Client: The target is the RQC P-site tRNA stabilizing factor from the Terrabacteria group.

Target sequence: MRLDKFLKVSRLIKRRTVANEVSDTGRVFVNGNPAKPAKQVKEGDVIRIEYANRAVTAKILKVPANNVSVQEAPTLYEIIE

Starting nanobody: EVQLVESGGGLVQPGGSLRLSCAASGFTINTLTIIGWVRRAPGKGEELVARLDRFLDTTSYADSVKGRFTISADISKNTAYLQMNSLRVEDTAVYYCAKFPFTVDPGDNDIDHWGQGTLVTVSS

The two are predicted to dock like this:
Amino acid sequence: MRLDKFLKVSRLIKRRTVANEVSDTGRVFVNGNPAKPAKQVKEGDVIRIEYANRAVTAKILKVPANNVSVQEAPTLYEIIE
Amino acid sequence: EVQLVESGGGLVQPGGSLRLSCAASGFTINTLTIIGWVRRAPGKGEELVARLDRFLDTTSYADSVKGRFTISADISKNTAYLQMNSLRVEDTAVYYCAKFPFTVDPGDNDIDHWGQGTLVTVSS
């Protein structure tokens, strides 16, 4: 799944325009490396998001085939650090 | 399972104050928590009254309550609060604690869990 789509379906960054902006400015990292919106992500990948002088790090637990409910979205990842 | 239990509602005169509590269980209020209060008055829809975003360290309020209401959280008690000052008759409603899913994107108002509500009646 594309990084920008995963960020949207997981609701880590709900709006796709925000996900594209932060990825294009080098504020999203996959396994420690800056990542573009088209980066393919999989289970076990570690995403770091830097936003508004804050940061969150999440490990991907599941990559769904399609959209999920608002209640299911947090189950797709585990927050670390 | 996530649970939100509201308390502190009751009958109060106009100009009075109340503090509502929302005790959380099934999750810990932490730096990633987004929590708020929604009210429902008879014959009206739902109004998002207050929202605390602990990741962005921001609060927001409905225009109808700005300057009168304050949302806060006490991490050690796993509890969120709504301090309501200068109450008016139009503040009469059932007040619900609401948990929002984590997101870095500001302005998301989706709610993943609701409390059962606590009634606030403002009447002389």
């Amino acid at each position: 799944m594309r990084l920008d789509k995963f960020l949207k379906v997981s609701r880590l960054i709900k709006r796709r325009t925000v996900a594209n902006e932060v990825s294009d400015t080098g504020r999203v990292f996959v396994n420690g490396n800056p990542a573009k919106p088209a980066k393919q992500v999989k289970e076990g990948d570690v995403i770091r998001i830097e936003y508004a002088n804050r940061a969150v790090t999440a490990k991907i637990l599941k990559v769904p085939a399609n959209n999920v409910s608002v209640q299911e979205a947090p189950t797709l990842y585990e927050i670390i650090e | 399972e996530v649970q939100l239990v509201e308390s502190g509602g009751g009958l109060v005169q106009p100009g009075g104050s109340l503090r509502l509590s929302c005790a959380a269980s099934g999750f810990t209020i932490n730096t990633l928590t987004i929590i708020g209060w929604v009210r429902r008055a008879p014959g009206k829809g739902e109004e998002l009254v207050a929202r605390l975003d602990r990741f962005l360290d921001t609060t927001s309020y409905a225009d109808s309550v700005k300057g009168r209401f304050t949302i806060s959280a006490d991490i050690s008690k796993n509890t969120a609060y709504l301090q309501m000052n200068s109450l008016r008759v139009e503040d009469t409603a059932v007040y619900y604690c609401a948990k929002f899913p984590f997101t870095v994107d500001p302005g998301d108002n989706d709610i993943d869990h609701w409390g059962q509500g606590t009634l606030v009646t403002v009447s002389s």

Consultant: All structures and outcomes here are computed predictions, untested by experiment.

Client: Numbering each chain sequentially, what happens with binder swaps p.Phe55Tyr and p.Pro101Arg? Phe55 lies against target Arg54 and Ala55, its backbone hydrogen-bonding to Arg54, while Pro101 touches target Val70.

Consultant: Against the starting design, our reference, the predicted effect is negative. No reliable binding arrangement emerges, and neither swap can be blamed alone.

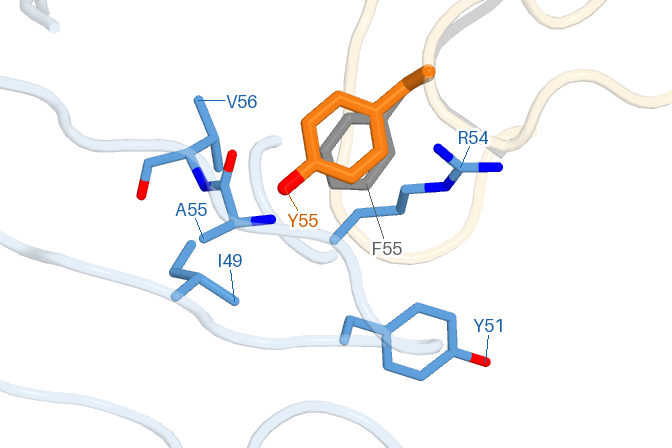
Overlay of p.Phe55Tyr on the reference pose, with the old side chain gray, the new orange, and target residues including Arg54 and Ala55 blue. Throughout, dashed lines are the polar contacts of just the one model drawn; the text follows the consensus of the predictions, so the two can differ.

Client: What about p.Asp105Glu? Binder Asp105 touches target Ile13 and Arg15, forming a salt bridge with Arg15 and a hydrogen bond to its backbone.

Consultant: It is predicted to impair binding severely, leaving the new contacts uncertain. Glutamate keeps the charge, so its extra length may spoil the hydrogen-bond geometry.

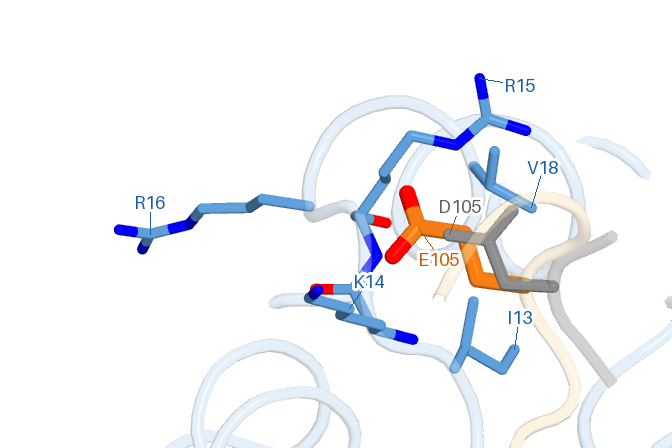
Overlay of p.Asp105Glu on the reference pose, near target Ile13 and Arg15.

Client: Binder Asp108 rests against target Lys14 in a salt bridge. How does p.Asp108Ile fare?

Consultant: This variant is predicted to be very damaging. Its placement is unclear, but a hydrocarbon side chain cannot pair with lysine's charge, which probably matters.

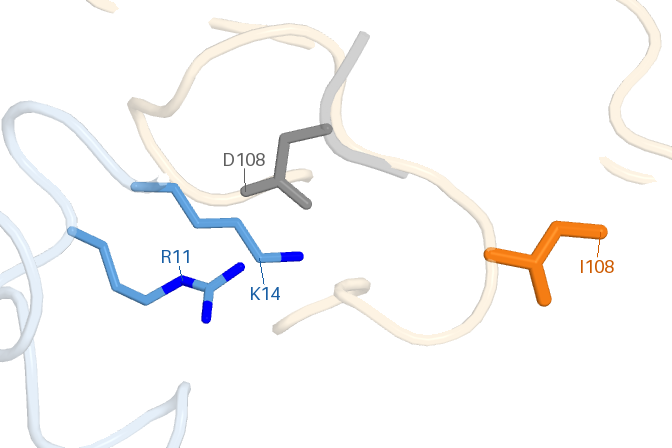
Overlay of p.Asp108Ile on the reference pose, beside target Arg11 and Lys14.

Client: And p.Pro101Lys with p.Val104Ile? Pro101 meets target Val70; Val104 nestles against target Ile13, Ile49 and Tyr51 and bonds backbone to backbone with Leu12.

Consultant: Together they are predicted to diminish binding sharply, with no dependable pose. Either a charge beside a nonpolar residue or crowding at binder position 104 could be responsible.

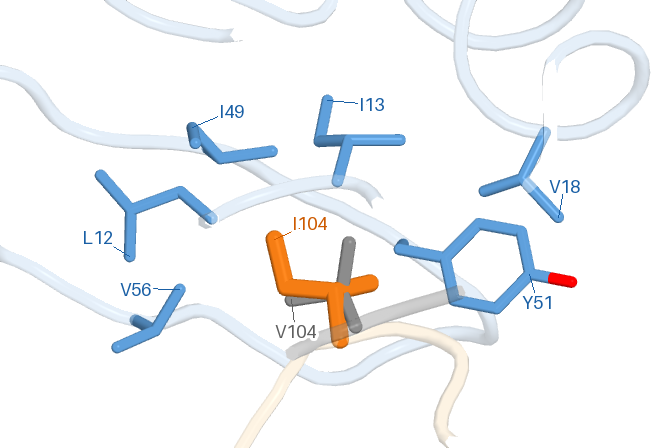
The p.Val104Ile swap is shown among target Leu12, Ile13, Ile49 and Tyr51.

Client: What does p.Asp105Gln do to the aspartate paired with target Arg15?

Consultant: The predicted effect is strongly negative, and contacts cannot be assigned. Glutamine and glutamate are both longer than aspartate, suggesting that short reach matters here.

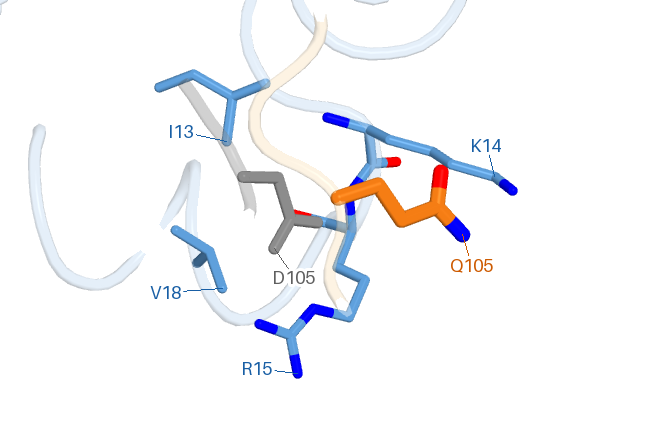
Overlay of p.Asp105Gln on the reference pose, near target Lys14 and Arg15.

Client: Take p.Phe55Ile plus p.Phe102Tyr. Phe55 contacts target Arg54 and Ala55, and Phe102 sits on target Leu12 and Val56.

Consultant: The pair is predicted to be highly damaging, and no convincing complex forms. Losing one ring or adding a hydroxyl to the other might disturb packing.

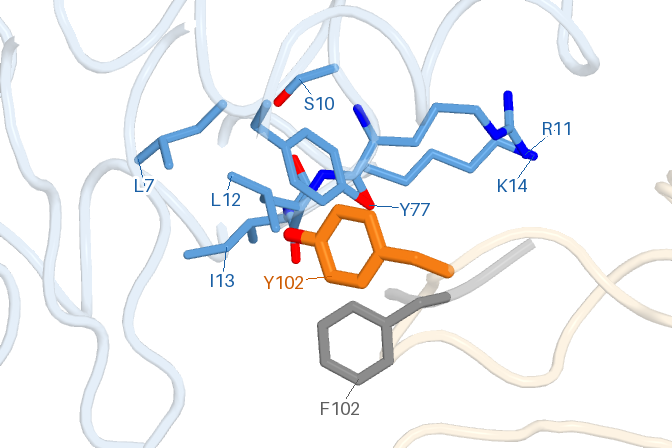
Overlay of p.Phe102Tyr on the reference pose, near target Arg11, Leu12 and Tyr77.

Client: In the binder's CDR1 loop, Leu32 touches target Val56 and Ile79. What comes of p.Leu32Phe?

Consultant: It is predicted to improve binding and becomes the reference. Phe32 keeps both partners and reaches target Glu81, so the larger ring plausibly covers these nonpolar strand residues better. Binder Phe102 also gains packing against target Ile79, and binder Asp112 against target Gln71.

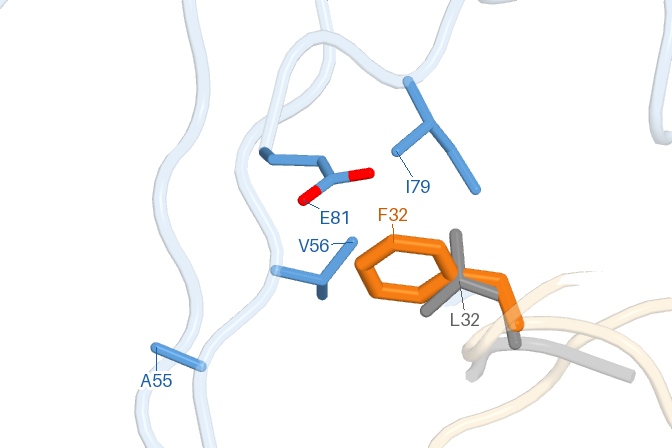
The p.Leu32Phe swap appears with target Val56, Ile79 and Glu81.

Client: How about p.Phe102Ser with p.Asp110Lys? Phe102 now contacts target Leu12, Val56 and Ile79, while Asp110 forms salt bridges with target Arg11 and Lys14.

Consultant: A large negative effect is predicted, without a trustworthy pose. Serine gives up hydrophobic bulk, and lysine would face like charges; either could explain it.

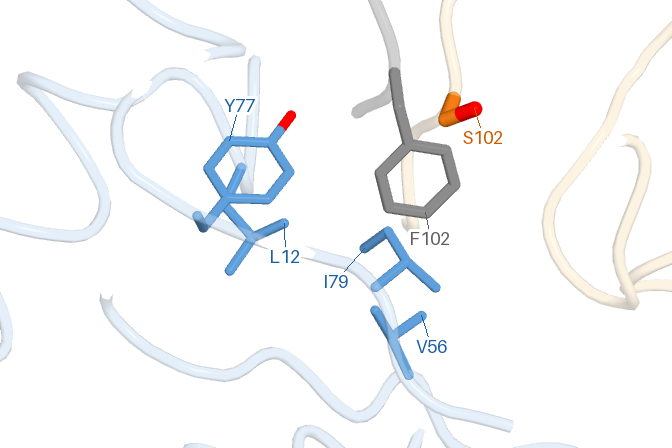
Target Leu12, Val56 and Ile79 are drawn around p.Phe102Ser.

Client: And p.Val104Trp, replacing the valine against target Ile13, Ile49 and Tyr51?

Consultant: That is predicted to impair binding greatly. The binder's position is unresolved, but tryptophan is probably too large for the space and may disrupt the backbone pairing with target Leu12.

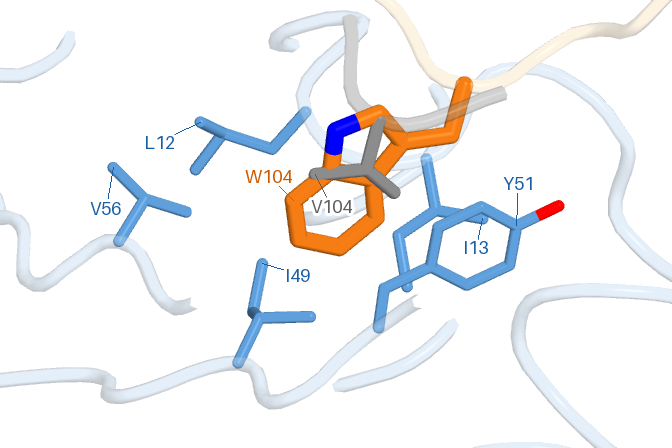
Overlay of p.Val104Trp on the reference pose, among target Ile13, Ile49 and Tyr51.

Client: Binder Phe55 hydrogen-bonds to target Arg54 through its backbone. What follows from p.Phe55Pro?

Consultant: Proline is predicted to be severely damaging, with no settled contacts. It removes the aromatic ring and the backbone NH and constrains the loop, any of which could undo this contact.

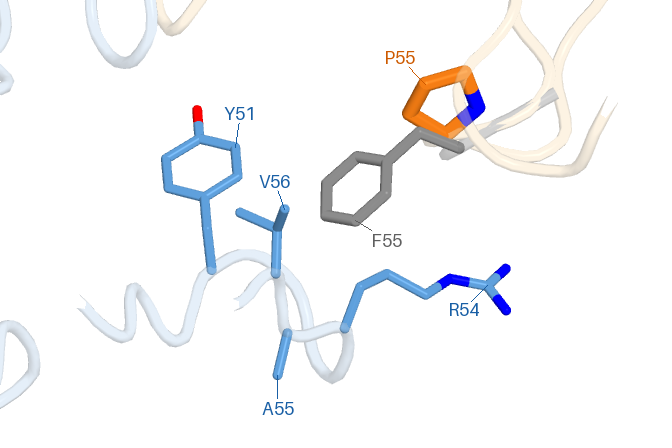
Overlay of p.Phe55Pro on the reference pose, beside target Arg54 and Ala55.

Client: In the reference, binder Leu56 also makes a backbone hydrogen bond to target Arg54. What of p.Leu56Ile?

Consultant: It is predicted to diminish binding. Ile56 only grazes target Tyr51 and Ala52. Binder Asp57 gains a salt bridge with target Arg54, but binder Asp112 loses its packing against target Val70 and Gln71. Branching nearer the backbone may shift how the nanobody sits.

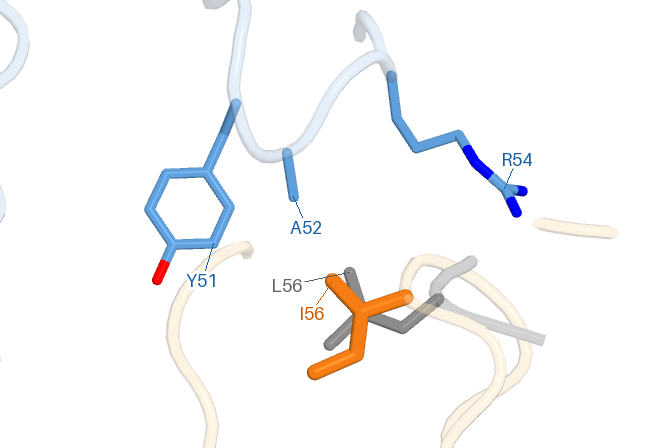
The p.Leu56Ile swap is shown near target Tyr51, Ala52 and Arg54.

Client: What happens with p.Phe32Asn, where the ring covers target Val56, Ile79 and Glu81?

Consultant: The predicted effect is heavily negative. No pose is reliable, though a small polar amide seems a poor match for this largely hydrophobic patch.

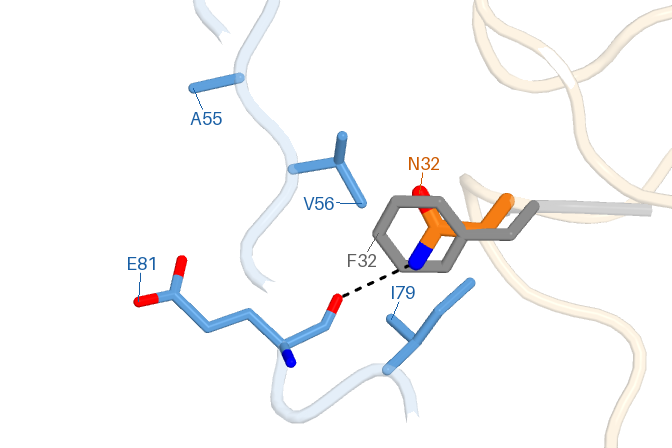
Target Val56, Ile79 and Glu81 are drawn beside p.Phe32Asn.

Client: Consider p.Val104Leu with p.Asp108Ser. Val104 fits against target Ile13, Ile49 and Tyr51, and Asp108 now pairs with both target Arg11 and Lys14.

Consultant: This variant is predicted to impair binding badly, and its contacts are uncertain. Extra bulk and lost charge both echo earlier setbacks, but their shares cannot be separated.

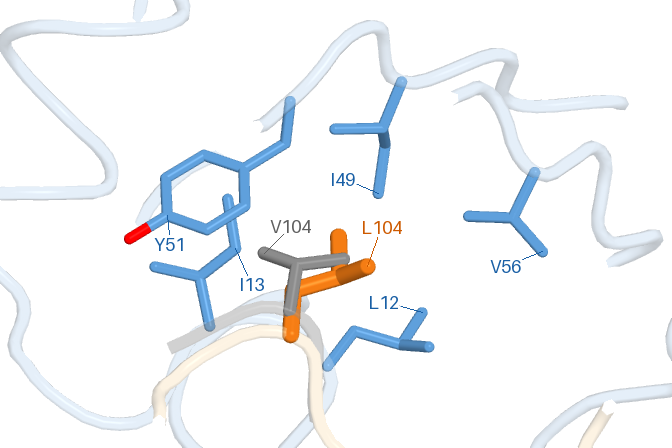
The p.Val104Leu swap appears among target Ile13, Ile49 and Tyr51.

Client: Binder Asp112 touches target Val70 and Gln71, with a backbone hydrogen bond to the latter. How does p.Asp112Ser do?

Consultant: It is predicted to be advantageous, and joins Phe32 in the reference. Ser112 keeps those contacts, while binder Thr103 gains a hydrogen bond to target Leu12's backbone and packing against Lys14. The acid appears dispensable, though the unchanged local contacts do not explain the gain.

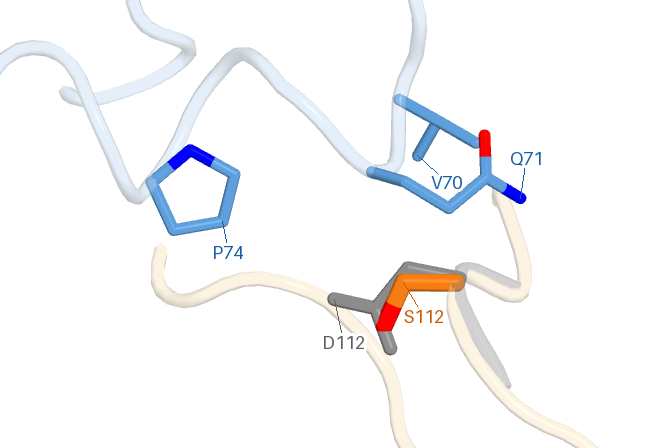
The p.Asp112Ser swap is shown with target Val70, Gln71 and Pro74.

Client: And p.Thr103Leu with p.Pro106Met? Thr103 hydrogen-bonds to the target backbone at Arg11 and Leu12 and touches Lys14; Pro106 leans on target Tyr51.

Consultant: These swaps are predicted to diminish binding drastically, leaving no clear arrangement. Leucine lacks threonine's hydroxyl, and replacing proline may loosen the CDR3 loop, so either could contribute.

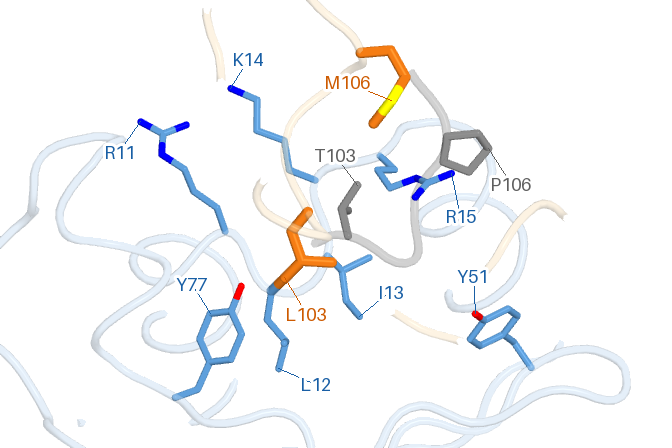
Both p.Thr103Leu and p.Pro106Met appear with target Arg11, Leu12, Lys14 and Tyr51.

Client: What about p.Phe32Val, at the ring contacting target Val56, Ile79 and Glu81?

Consultant: Here the predicted effect is negative. Val32 reaches only Ile79, suggesting that size matters as well as hydrophobicity. Binder Phe102 loses target Ile79 and binder Thr103 loses its added contacts, although binder Asp108 gains packing and a salt bridge with target Lys14.

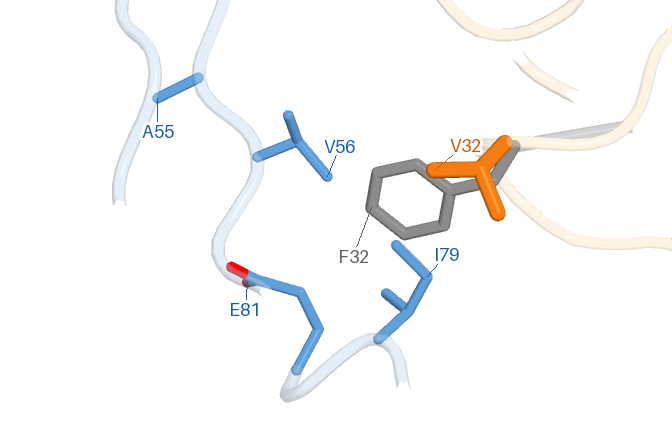
Target Val56, Ile79 and Glu81 are shown around p.Phe32Val.

Client: How do p.Leu56Tyr and p.Pro101Val fare together? Leu56 has its backbone bond to target Arg54, and Pro101 now touches target Val70 and Pro74.

Consultant: They are predicted to boost binding, and both are kept. Tyr56 lies against target Arg54, Val101 contacts target Arg11 and Val70, and binder Asp57 regains its salt bridge with Arg54. An aromatic ring may suit arginine's flat charged group, and valine its nonpolar neighbor, but neither swap can take sole credit.

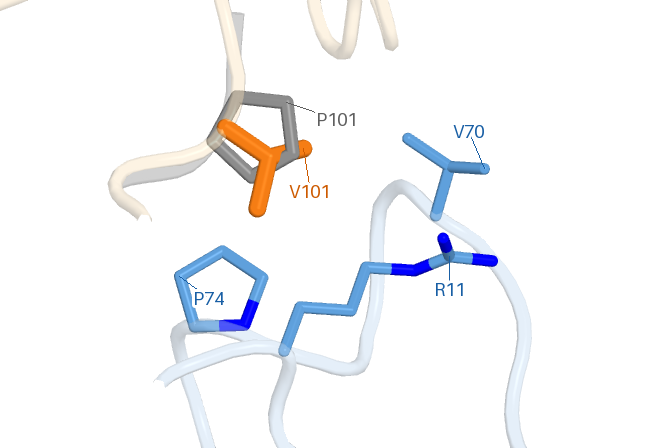
The p.Pro101Val swap appears with target Arg11, Val70 and Pro74.

Client: Which design comes out best overall?

Consultant: The one carrying p.Leu32Phe, p.Leu56Tyr, p.Pro101Val and p.Asp112Ser. Together they are predicted to improve binding greatly over the start, with a confidently modelled interface.

Its sequence: EVQLVESGGGLVQPGGSLRLSCAASGFTINTFTIIGWVRRAPGKGEELVARLDRFYDTTSYADSVKGRFTISADISKNTAYLQMNSLRVEDTAVYYCAKFVFTVDPGDNDISHWGQGTLVTVSS

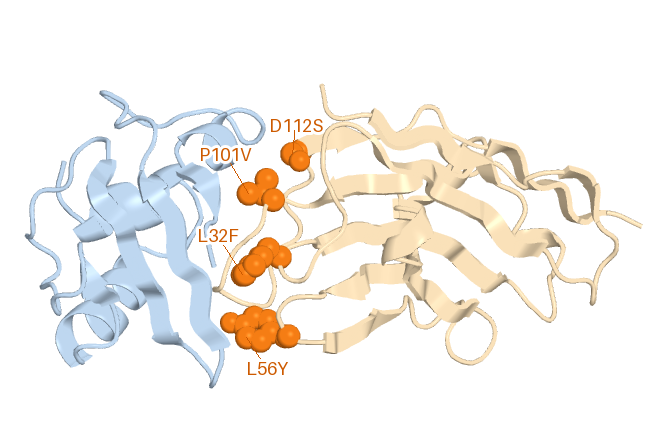
The whole final complex shows the target in pale blue, the binder in pale orange and the changed side chains as orange spheres.

Client: So what does this target want from a binder?

Consultant: The predictions favor a CDR3 closely matched to the target's basic loop. Binder Asp105, Asp108 and Asp110 supply acids for target Arg11, Lys14 and Arg15, while binder Thr103 and a compact Val104 hydrogen-bond to that loop's backbone.

They also favor aromatic cover nearby: binder Phe32 on target Val56 and Ile79, binder Phe102 on target Leu12 and Val56, and binder Phe55 and Tyr56 on target Arg54, whose charge binder Asp57 matches. Small, uncharged Val101 and Ser112 on the binder suit the region around target Val70 and Gln71.

In the binder, the predictions argue against longer side chains at 105, extra bulk at 104, losing the acid at 108, small residues at 32, proline at 55 and isoleucine at 56. Positive charges at 101 or 110 and replacements for Phe102, Thr103 or Pro106 also look unfavorable, though that evidence comes only from paired swaps.